# Mutating a minibinder against FliT

Target, the flagellar protein FliT from Chromatiales: MRIRHQKPGRHRAGLPKVPSSACLRAPTVGDVIALSQAMIQSARANDWDAVQLLQQQREGGIQSLFAKIEPDDREILAQAMQQVLDYDRVLVTLTEEYRADLSRQHKHLRTGRKAASAYVSL

Starting design, a 79-residue minibinder: VDRSSLSPRELEEELERALDRFRRILAEPDSEDARRRREEAHAEILDVAVDFIFKAKSRGQPRAATGAWLRVLRALRPQ

Structure prediction before any mutation:
């Protein structure tokens, strides 16, 4: 569990000395993957409003990624694109299952109403 | 494959041809050979798309890079 008590780190005098190779790598690749995983978890929880919001956030993350990625990150980008595609295939499957479930609920309501109508007509 | 000499337009044309090839294979009856060729076409699309993204970025066109990513996702998504 992440510490929820976060201090704003936007003090100019508080900027750490640092450069390190880790800071040069775009954390936005990890953000895009994490957002994709969160979308799947929300879809499995049937929270499709959250899926929609996370998708918008992921598009912003992708735009930020392309602004920062460097040619040396070519393999990382290709792997990230493939991972996002793999996650999106899972999301499509979950979407199809959700739509099928809604259709079954609508069909059950029609069937129950049809049976009730038949009973009344007798 | 080295595409560093291609222009952004040439790379976009290559990407579109790769997408068209993938779509044609999807229209074929399912078979082991068709699945194998689909996987190869899929890999080619990603390879060309990555080259286009970096070319667009180097020309100061990050929106074109984002657009290419979204186009690839839509085309390769199952439907």
């Amino acid at each position: 569990m992440r510490i929820r008590h976060q201090k704003p780190g936007r003090h100019r005098a508080g900027l750490p000395k640092v450069p390190s190779s880790a800071c040069l790598r775009a954390p936005t690749v990890g953000d895009v993957i994490a957002l994709s995983q969160a979308m799947i978890q929300s879809a499995r929880a049937n929270d499709w409003d959250a899926v929609q919001l996370l998708q918008q956030q992921r598009e912003g993350g992708i735009q930020s990624l392309f602004a920062k990625i460097e040619p040396d990150d070519r393999e990382i980008l290709a792997q990230a694109m493939q991972q996002v595609l793999d996650y999106d295939r899972v999301l499509v499957t979950l979407t199809e299952e959700y739509r099928a479930d809604l259709s079954r609920q609508h069909k059950h309501l029609r069937t129950g109403r049809k049976a009730a109508s038949a009973y009344v007509s007798l | 494959v080295d595409r560093s000499s291609l222009s952004p337009r040439e790379l976009e044309e290559e990407l579109e041809r790769a997408l068209d090839r993938f779509r044609r294979i999807l229209a074929e009856p399912d078979s082991e050979d068709a699945r194998r060729r689909r996987e190869e076409a899929h890999a080619e699309i990603l390879d060309v798309a990555v080259d286009f993204i970096f070319k667009a970025k180097s020309r100061g066109q990050p929106r074109a890079a984002t657009g290419a990513w979204l186009r690839v996702l839509r085309a390769l998504r199952p439907q």

The site is a mostly helical surface of FliT, with a nonpolar stretch formed by I62, F66, L77, M81, V84 and L85. FliT's I69–P71 loop and R74 lie at one end, and its D88 and R89 at the other. The binder meets this surface with helices 2 and 3.

All structures and binding outcomes here come from computation rather than measurement. Each mutant is compared with the working design, meaning the best design up to that point.

## Helix 2 and the target's polar side chains

D51→V leaves the design a weaker binder in the prediction. The aspartate, on helix 2, forms a salt bridge with target R74, while valine finds no lasting partner. The bridge from binder D47 to the same arginine also disappears, suggesting that the two acids hold it in place together. D51 stays.

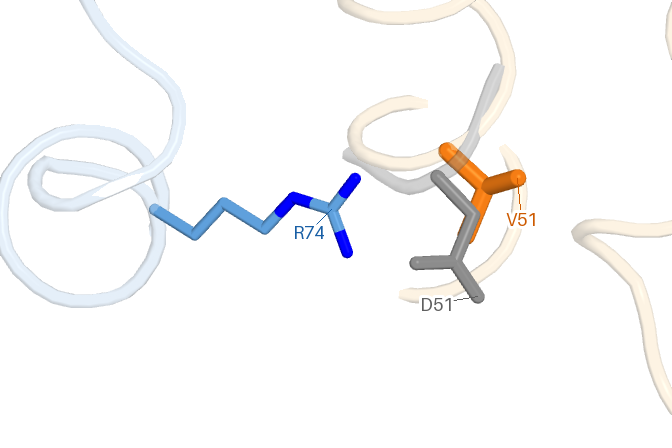
D51→V beside target R74, with the old side chain in gray, the new one in orange and the target in blue. In every panel, a dashed line is a polar contact in that particular model; only those that persist from model to model count as bonds in the text.

Next, the H42→Y mutant versus the working design: they are predicted to bind about the same. Histidine on helix 2 hydrogen-bonds to target Q82. Tyrosine lies against target Q82, L85 and R89 and hydrogen-bonds to D86 instead, while binder W69 loses touch with target L77. The gains and losses may simply cancel, and the mutation is not kept.

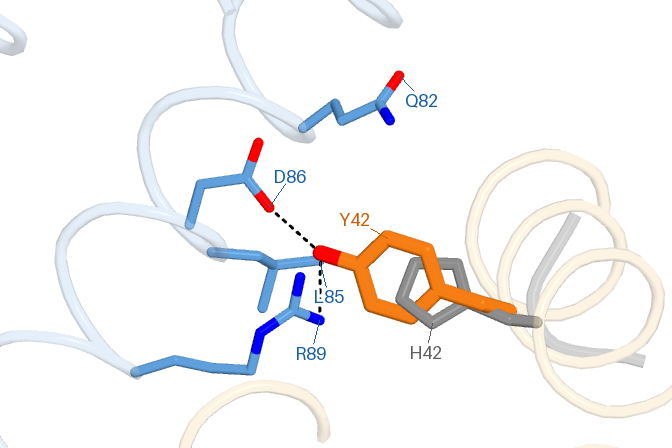
H42→Y with target Q82, L85, D86 and R89.

## The target loop and the nonpolar surface

Adding F54→K to the binder is expected to make binding much weaker. The phenylalanine reaches from helix 2 to target I69, E70, P71, R74 and L77. With lysine, the binder cannot be placed reliably, so its new contacts are unknown. Losing a flat nonpolar ring and putting a positive charge near target R74 could both contribute.

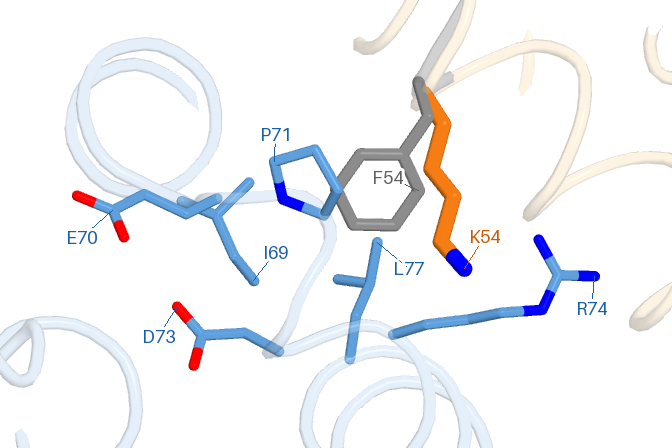
F54→K laid onto the working design's pose, with target I69, E70, P71, R74 and L77.

A65→L leaves the binder with a weaker predicted hold. Both residues touch target F66 from helix 3. With leucine, binder H42 and V72 pick up target L85, but binder W69 loses target L77. The larger side chain may shift how the helices sit, and the alanine is retained.

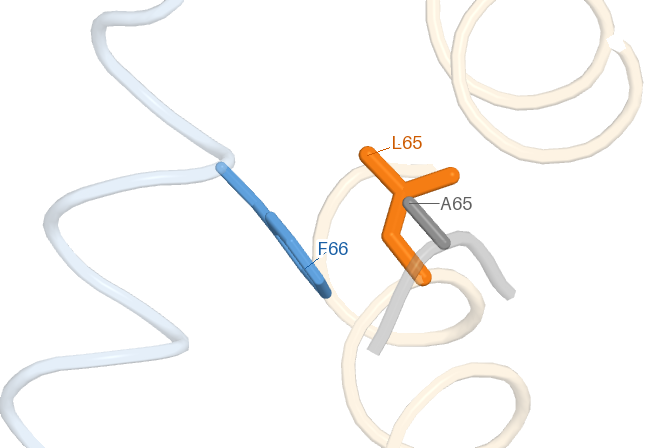
A65→L beside target F66.

Set against the working design, the F54→Y mutant is predicted to bind more weakly. Tyrosine hydrogen-bonds to the backbone of target E70 and still rests on P71 and R74, but it gives up phenylalanine's contacts with target I69 and L77. Accommodating the hydroxyl probably draws the ring away from these nonpolar partners, at a cost the new bond does not repay.

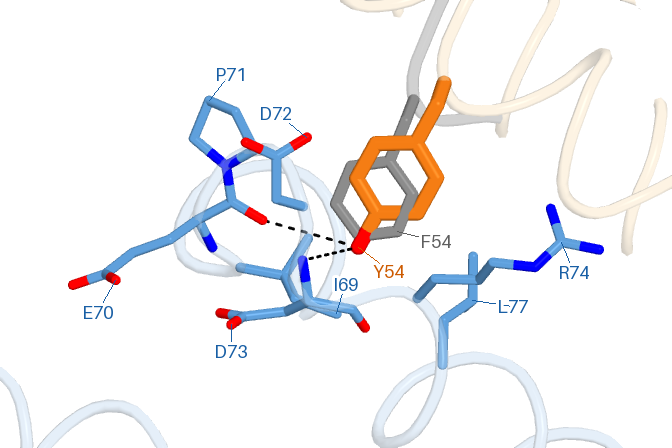
F54→Y with target residues I69 through R74, and L77.

Introducing L73→P should, by the modelling, make binding far weaker. The leucine sits within helix 3 and covers target V84 and L85, whereas the proline mutant yields no trustworthy arrangement of the complex. Proline lacks the backbone NH that a helix needs, so it may distort helix 3 as well as remove a nonpolar contact.

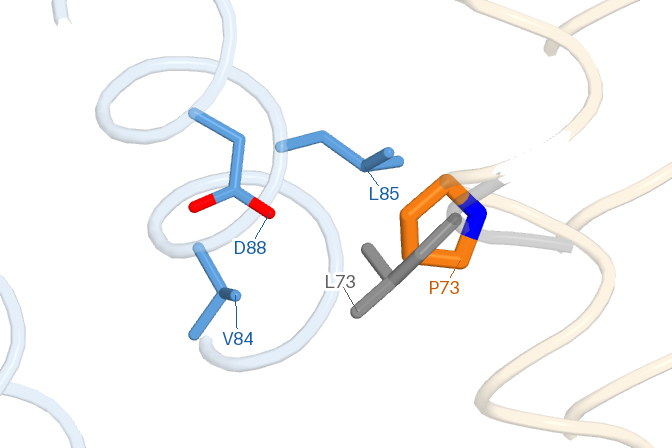
L73→P laid onto the working design's pose, with target V84, L85 and D88.

F54→H leaves a much weaker predicted binder. Where phenylalanine fits between the target's loop and its L77, histidine leaves the binding geometry uncertain. Its ring is smaller and more polar, which suggests that being aromatic is not enough at this position. The working design is still the starting sequence.

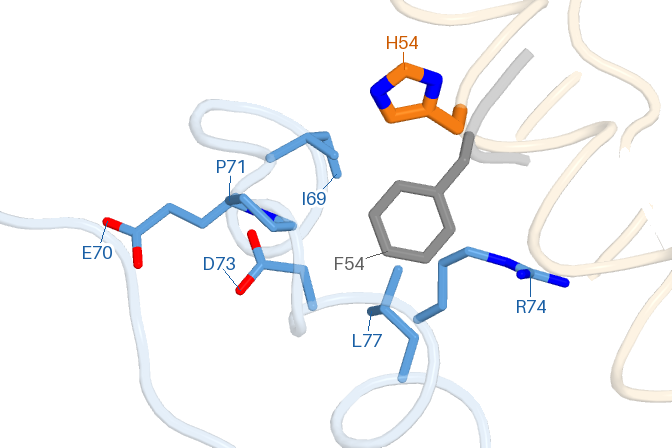
F54→H with target I69, E70, P71, R74 and L77.

## Along helix 3

Now the A75→V mutant versus the working design: the mutant is predicted to bind much more tightly. Neither residue at this helix 3 position keeps a contact with FliT, but the neighboring binder L76 gains a backbone hydrogen bond with target R89. Valine may adjust how the end of the helix sits, though the contacts hardly explain so large a gain. A75→V joins the working design.

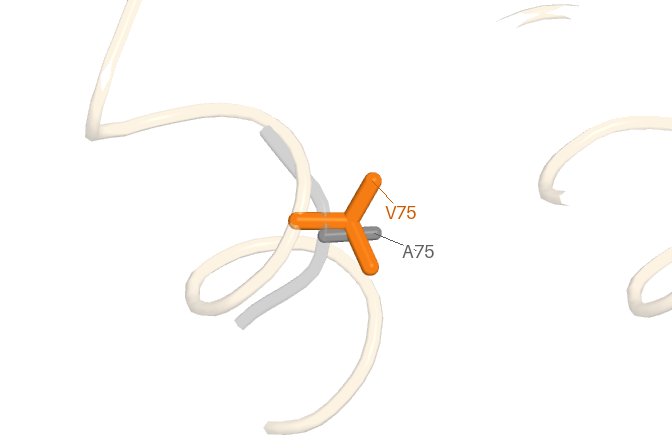
A75→V, with no target residue near enough to be drawn.

Adding R77→S is expected to make binding much weaker. This helix 3 arginine forms a salt bridge with target D88 and lies along both D88 and V92, although it is also near the positive charge of target R58. Serine only grazes target D88, R89 and V92. It appears too short to replace the packing, and it has no charge for the bridge.

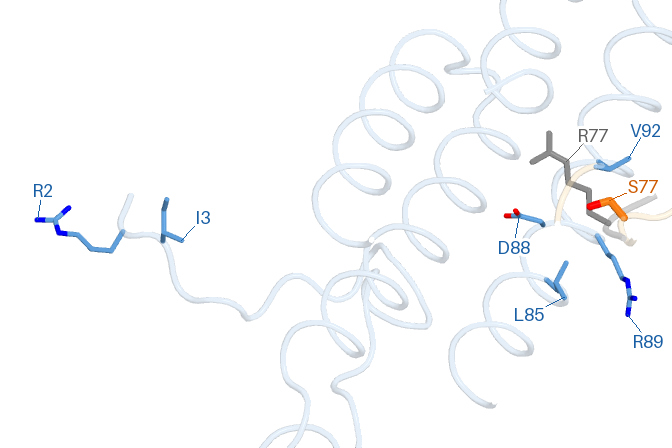
R77→S with target residues including L85, D88, R89 and V92.

T66→F leaves the design a far weaker binder in the model. Threonine on helix 3 touches target Q63, while phenylalanine spreads over target E59, I62, Q63 and F66. Meanwhile, binder W69 loses its contact with target A80. The ring touches more of FliT, but it may crowd a partly polar surface and disturb the tryptophan a turn away.

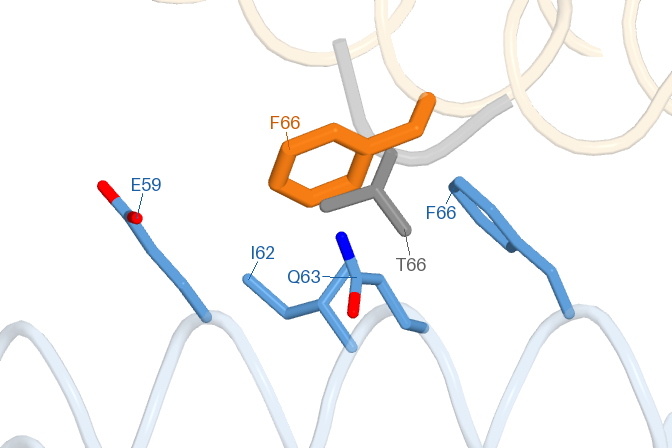
T66→F with target E59, I62, Q63 and F66.

Compared with the working design, the P78→H mutant is predicted to bind more tightly. By this stage the proline at the end of helix 3 has no stable contact with FliT. Histidine reaches target V92, and binder Q79 settles against target R89. The benefit plausibly comes from drawing the binder's tail into the interface. P78→H is carried forward with A75→V.

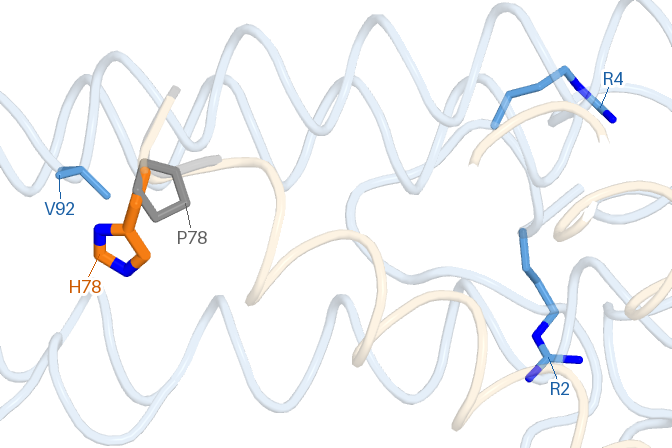
P78→H with target R2, R4 and V92.

## Helix 2 around target F66 and I69

Putting K57→G into the binder is expected to weaken binding. The lysine on helix 2 lies across target F66 and I69 and hydrogen-bonds to the I69 backbone, while glycine scarcely reaches either. Binder P62 gains contacts with target F66 and A67, but binder I53 and W69 lose target L77 and L65, respectively. Removing the side chain seems to loosen the surrounding packing, and glycine may also destabilize the helix.

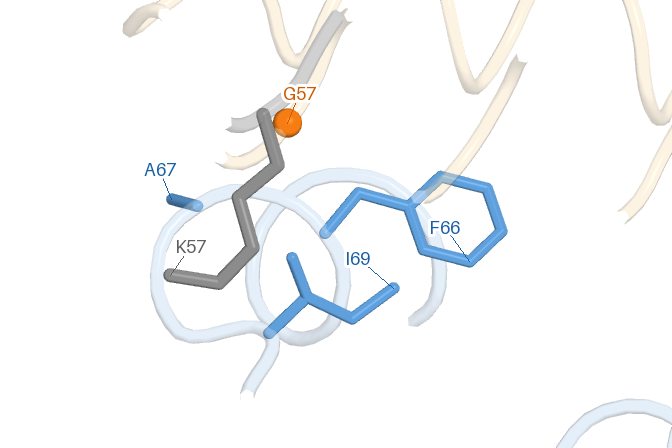
K57→G with target F66, A67 and I69.

F54→Q leaves the binder with much weaker predicted affinity. Of the ring's partners, glutamine keeps only target P71, touching it and hydrogen-bonding to its backbone. Binder W69 also loses target L65 and L77. As with tyrosine, a hydrogen bond to the loop seems a poor exchange for nonpolar packing.

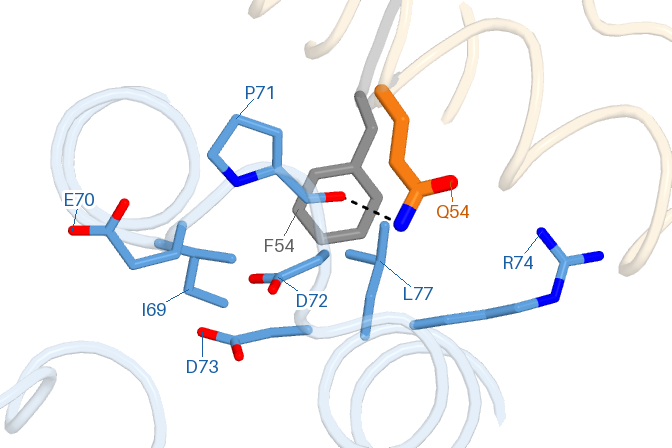
F54→Q with target residues I69 through R74, and L77.

The I53→Y mutant versus the working design: the mutant is computed to bind far more weakly. Isoleucine on helix 2 nestles among target F66, L77 and M81. Tyrosine keeps the first two and hydrogen-bonds to the backbone of target F66 and A67, but loses M81. Binder K57 comes off target F66, and binder D47 loses a backbone hydrogen bond with target R74. The longer side chain may be pushing helix 2 out of position.

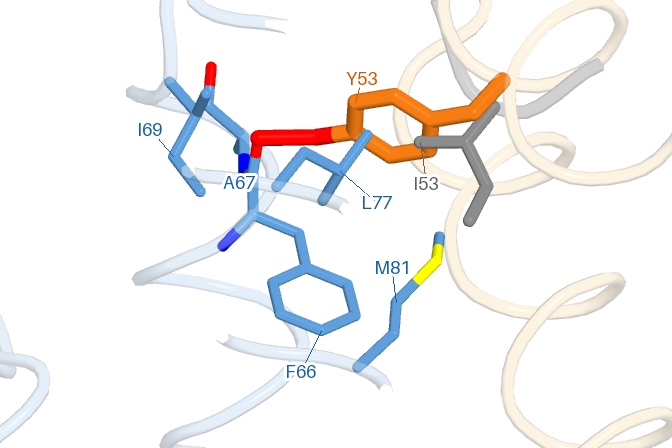
I53→Y with target F66, A67, I69, L77 and M81.

## The edge around target D88 and R89

Adding R77→E should make the predicted binding weaker. Glutamate preserves arginine's packing against target D88 and V92, but replaces the salt bridge with a negative charge next to D88. The penalty is milder than serine's, though that was judged on an earlier working design. Together they suggest that both side-chain length and positive charge count here.

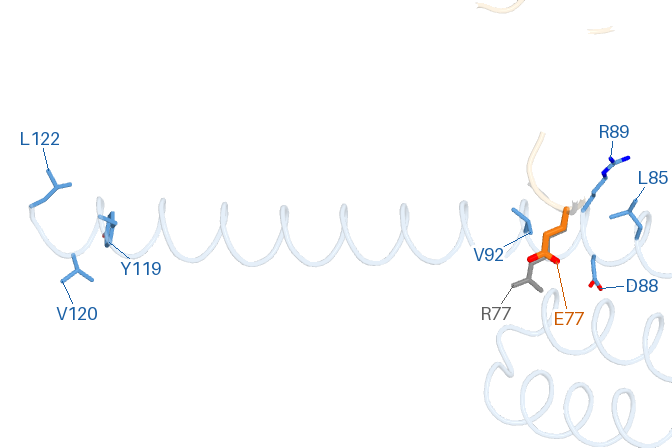
R77→E with target residues including D88, R89, V92 and L122.

H42→T leaves the design a stronger predicted binder. Threonine gives up histidine's hydrogen bond to target Q82 and only brushes target L85 and R89, while binder L46 gains contact with Q82. A smaller residue may let this part of helix 2 settle closer. Bulky tyrosine was about neutral earlier, however, so size alone is not the explanation. H42→T enters the working design.

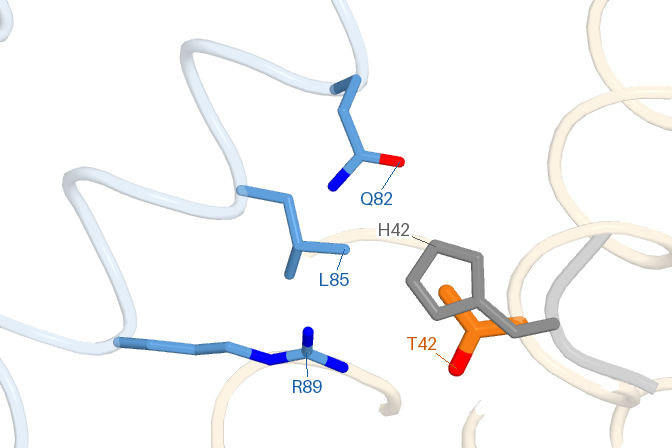
H42→T with target Q82, L85 and R89.

## Aromatic side chains around target L77

Against the working design, the W69→I mutant is predicted to bind much more weakly. Tryptophan on helix 3 spans target I62, L65, F66, L77, M81 and V84, whereas isoleucine reaches only I62 and F66. Binder I53 and K57 also lose their packing against target M81 and I69, respectively. Isoleucine is nonpolar too, but apparently too small to fill this space.

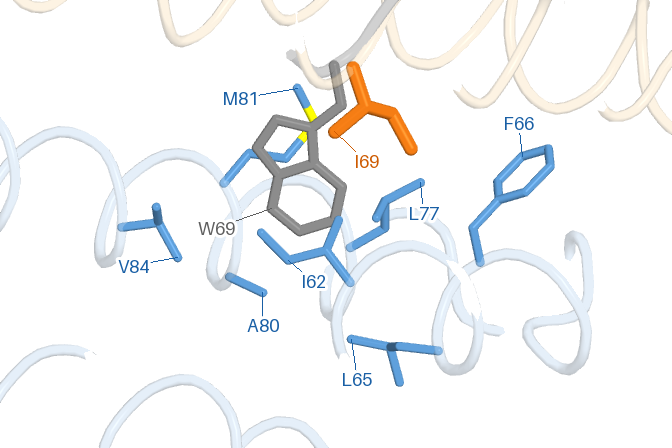
W69→I with target I62, L65, F66, L77, A80, M81 and V84.

Introducing F54→R is expected to make binding far weaker. Arginine keeps none of the ring's packing and brings its positive charge close to target R74. Binder L46 loses target M81, and binder W69 loses target L65. Repulsion may contribute, but neutral glutamine also fares badly, so loss of the nonpolar fit is the likelier common cause.

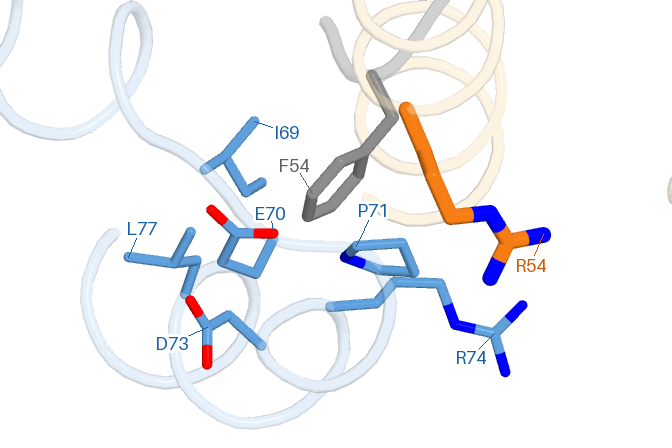
F54→R with target I69, E70, P71, R74 and L77.

## The whole interface

The best design carries H42→T, A75→V and P78→H, and is predicted to bind much more tightly than the start, with a confidently modelled interface.

Final sequence: VDRSSLSPRELEEELERALDRFRRILAEPDSEDARRRREEATAEILDVAVDFIFKAKSRGQPRAATGAWLRVLRVLRHQ

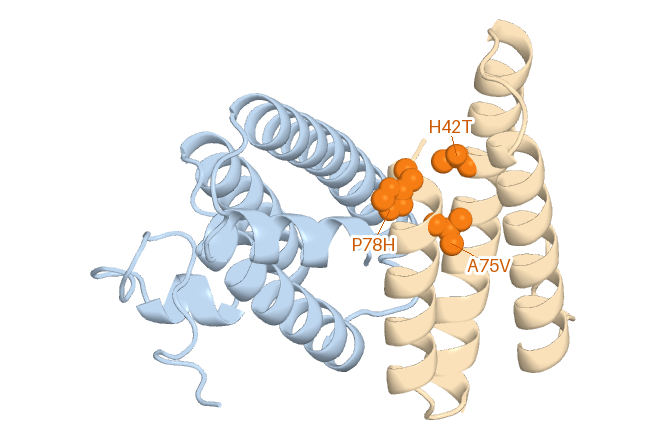
The final complex, with the target in pale blue, the binder in pale orange and the side chains that differ from the start as orange spheres.

The predictions favor a binder that covers FliT's nonpolar surface with closely fitting side chains: a broad ring at W69, aliphatic residues at I53 and L73, and phenylalanine at position 54 against the target loop. Around these, they favor an acid at binder position 51 facing target R74, the long side chain of binder K57 reaching the backbone of target I69, and binder R77 paired with target D88. They also prefer threonine at binder position 42, valine at 75 and histidine at 78, with the first two apparently acting through neighboring residues.

On the binder, the predictions argue against polar or charged replacements for F54, extra bulk at 53, 65 or 66, a smaller residue at 57 or 69, proline at 73, and loss of the salt bridges at 51 or 77. A new hydrogen bond or a wider footprint tends not to improve predicted binding when it costs the packing already in place.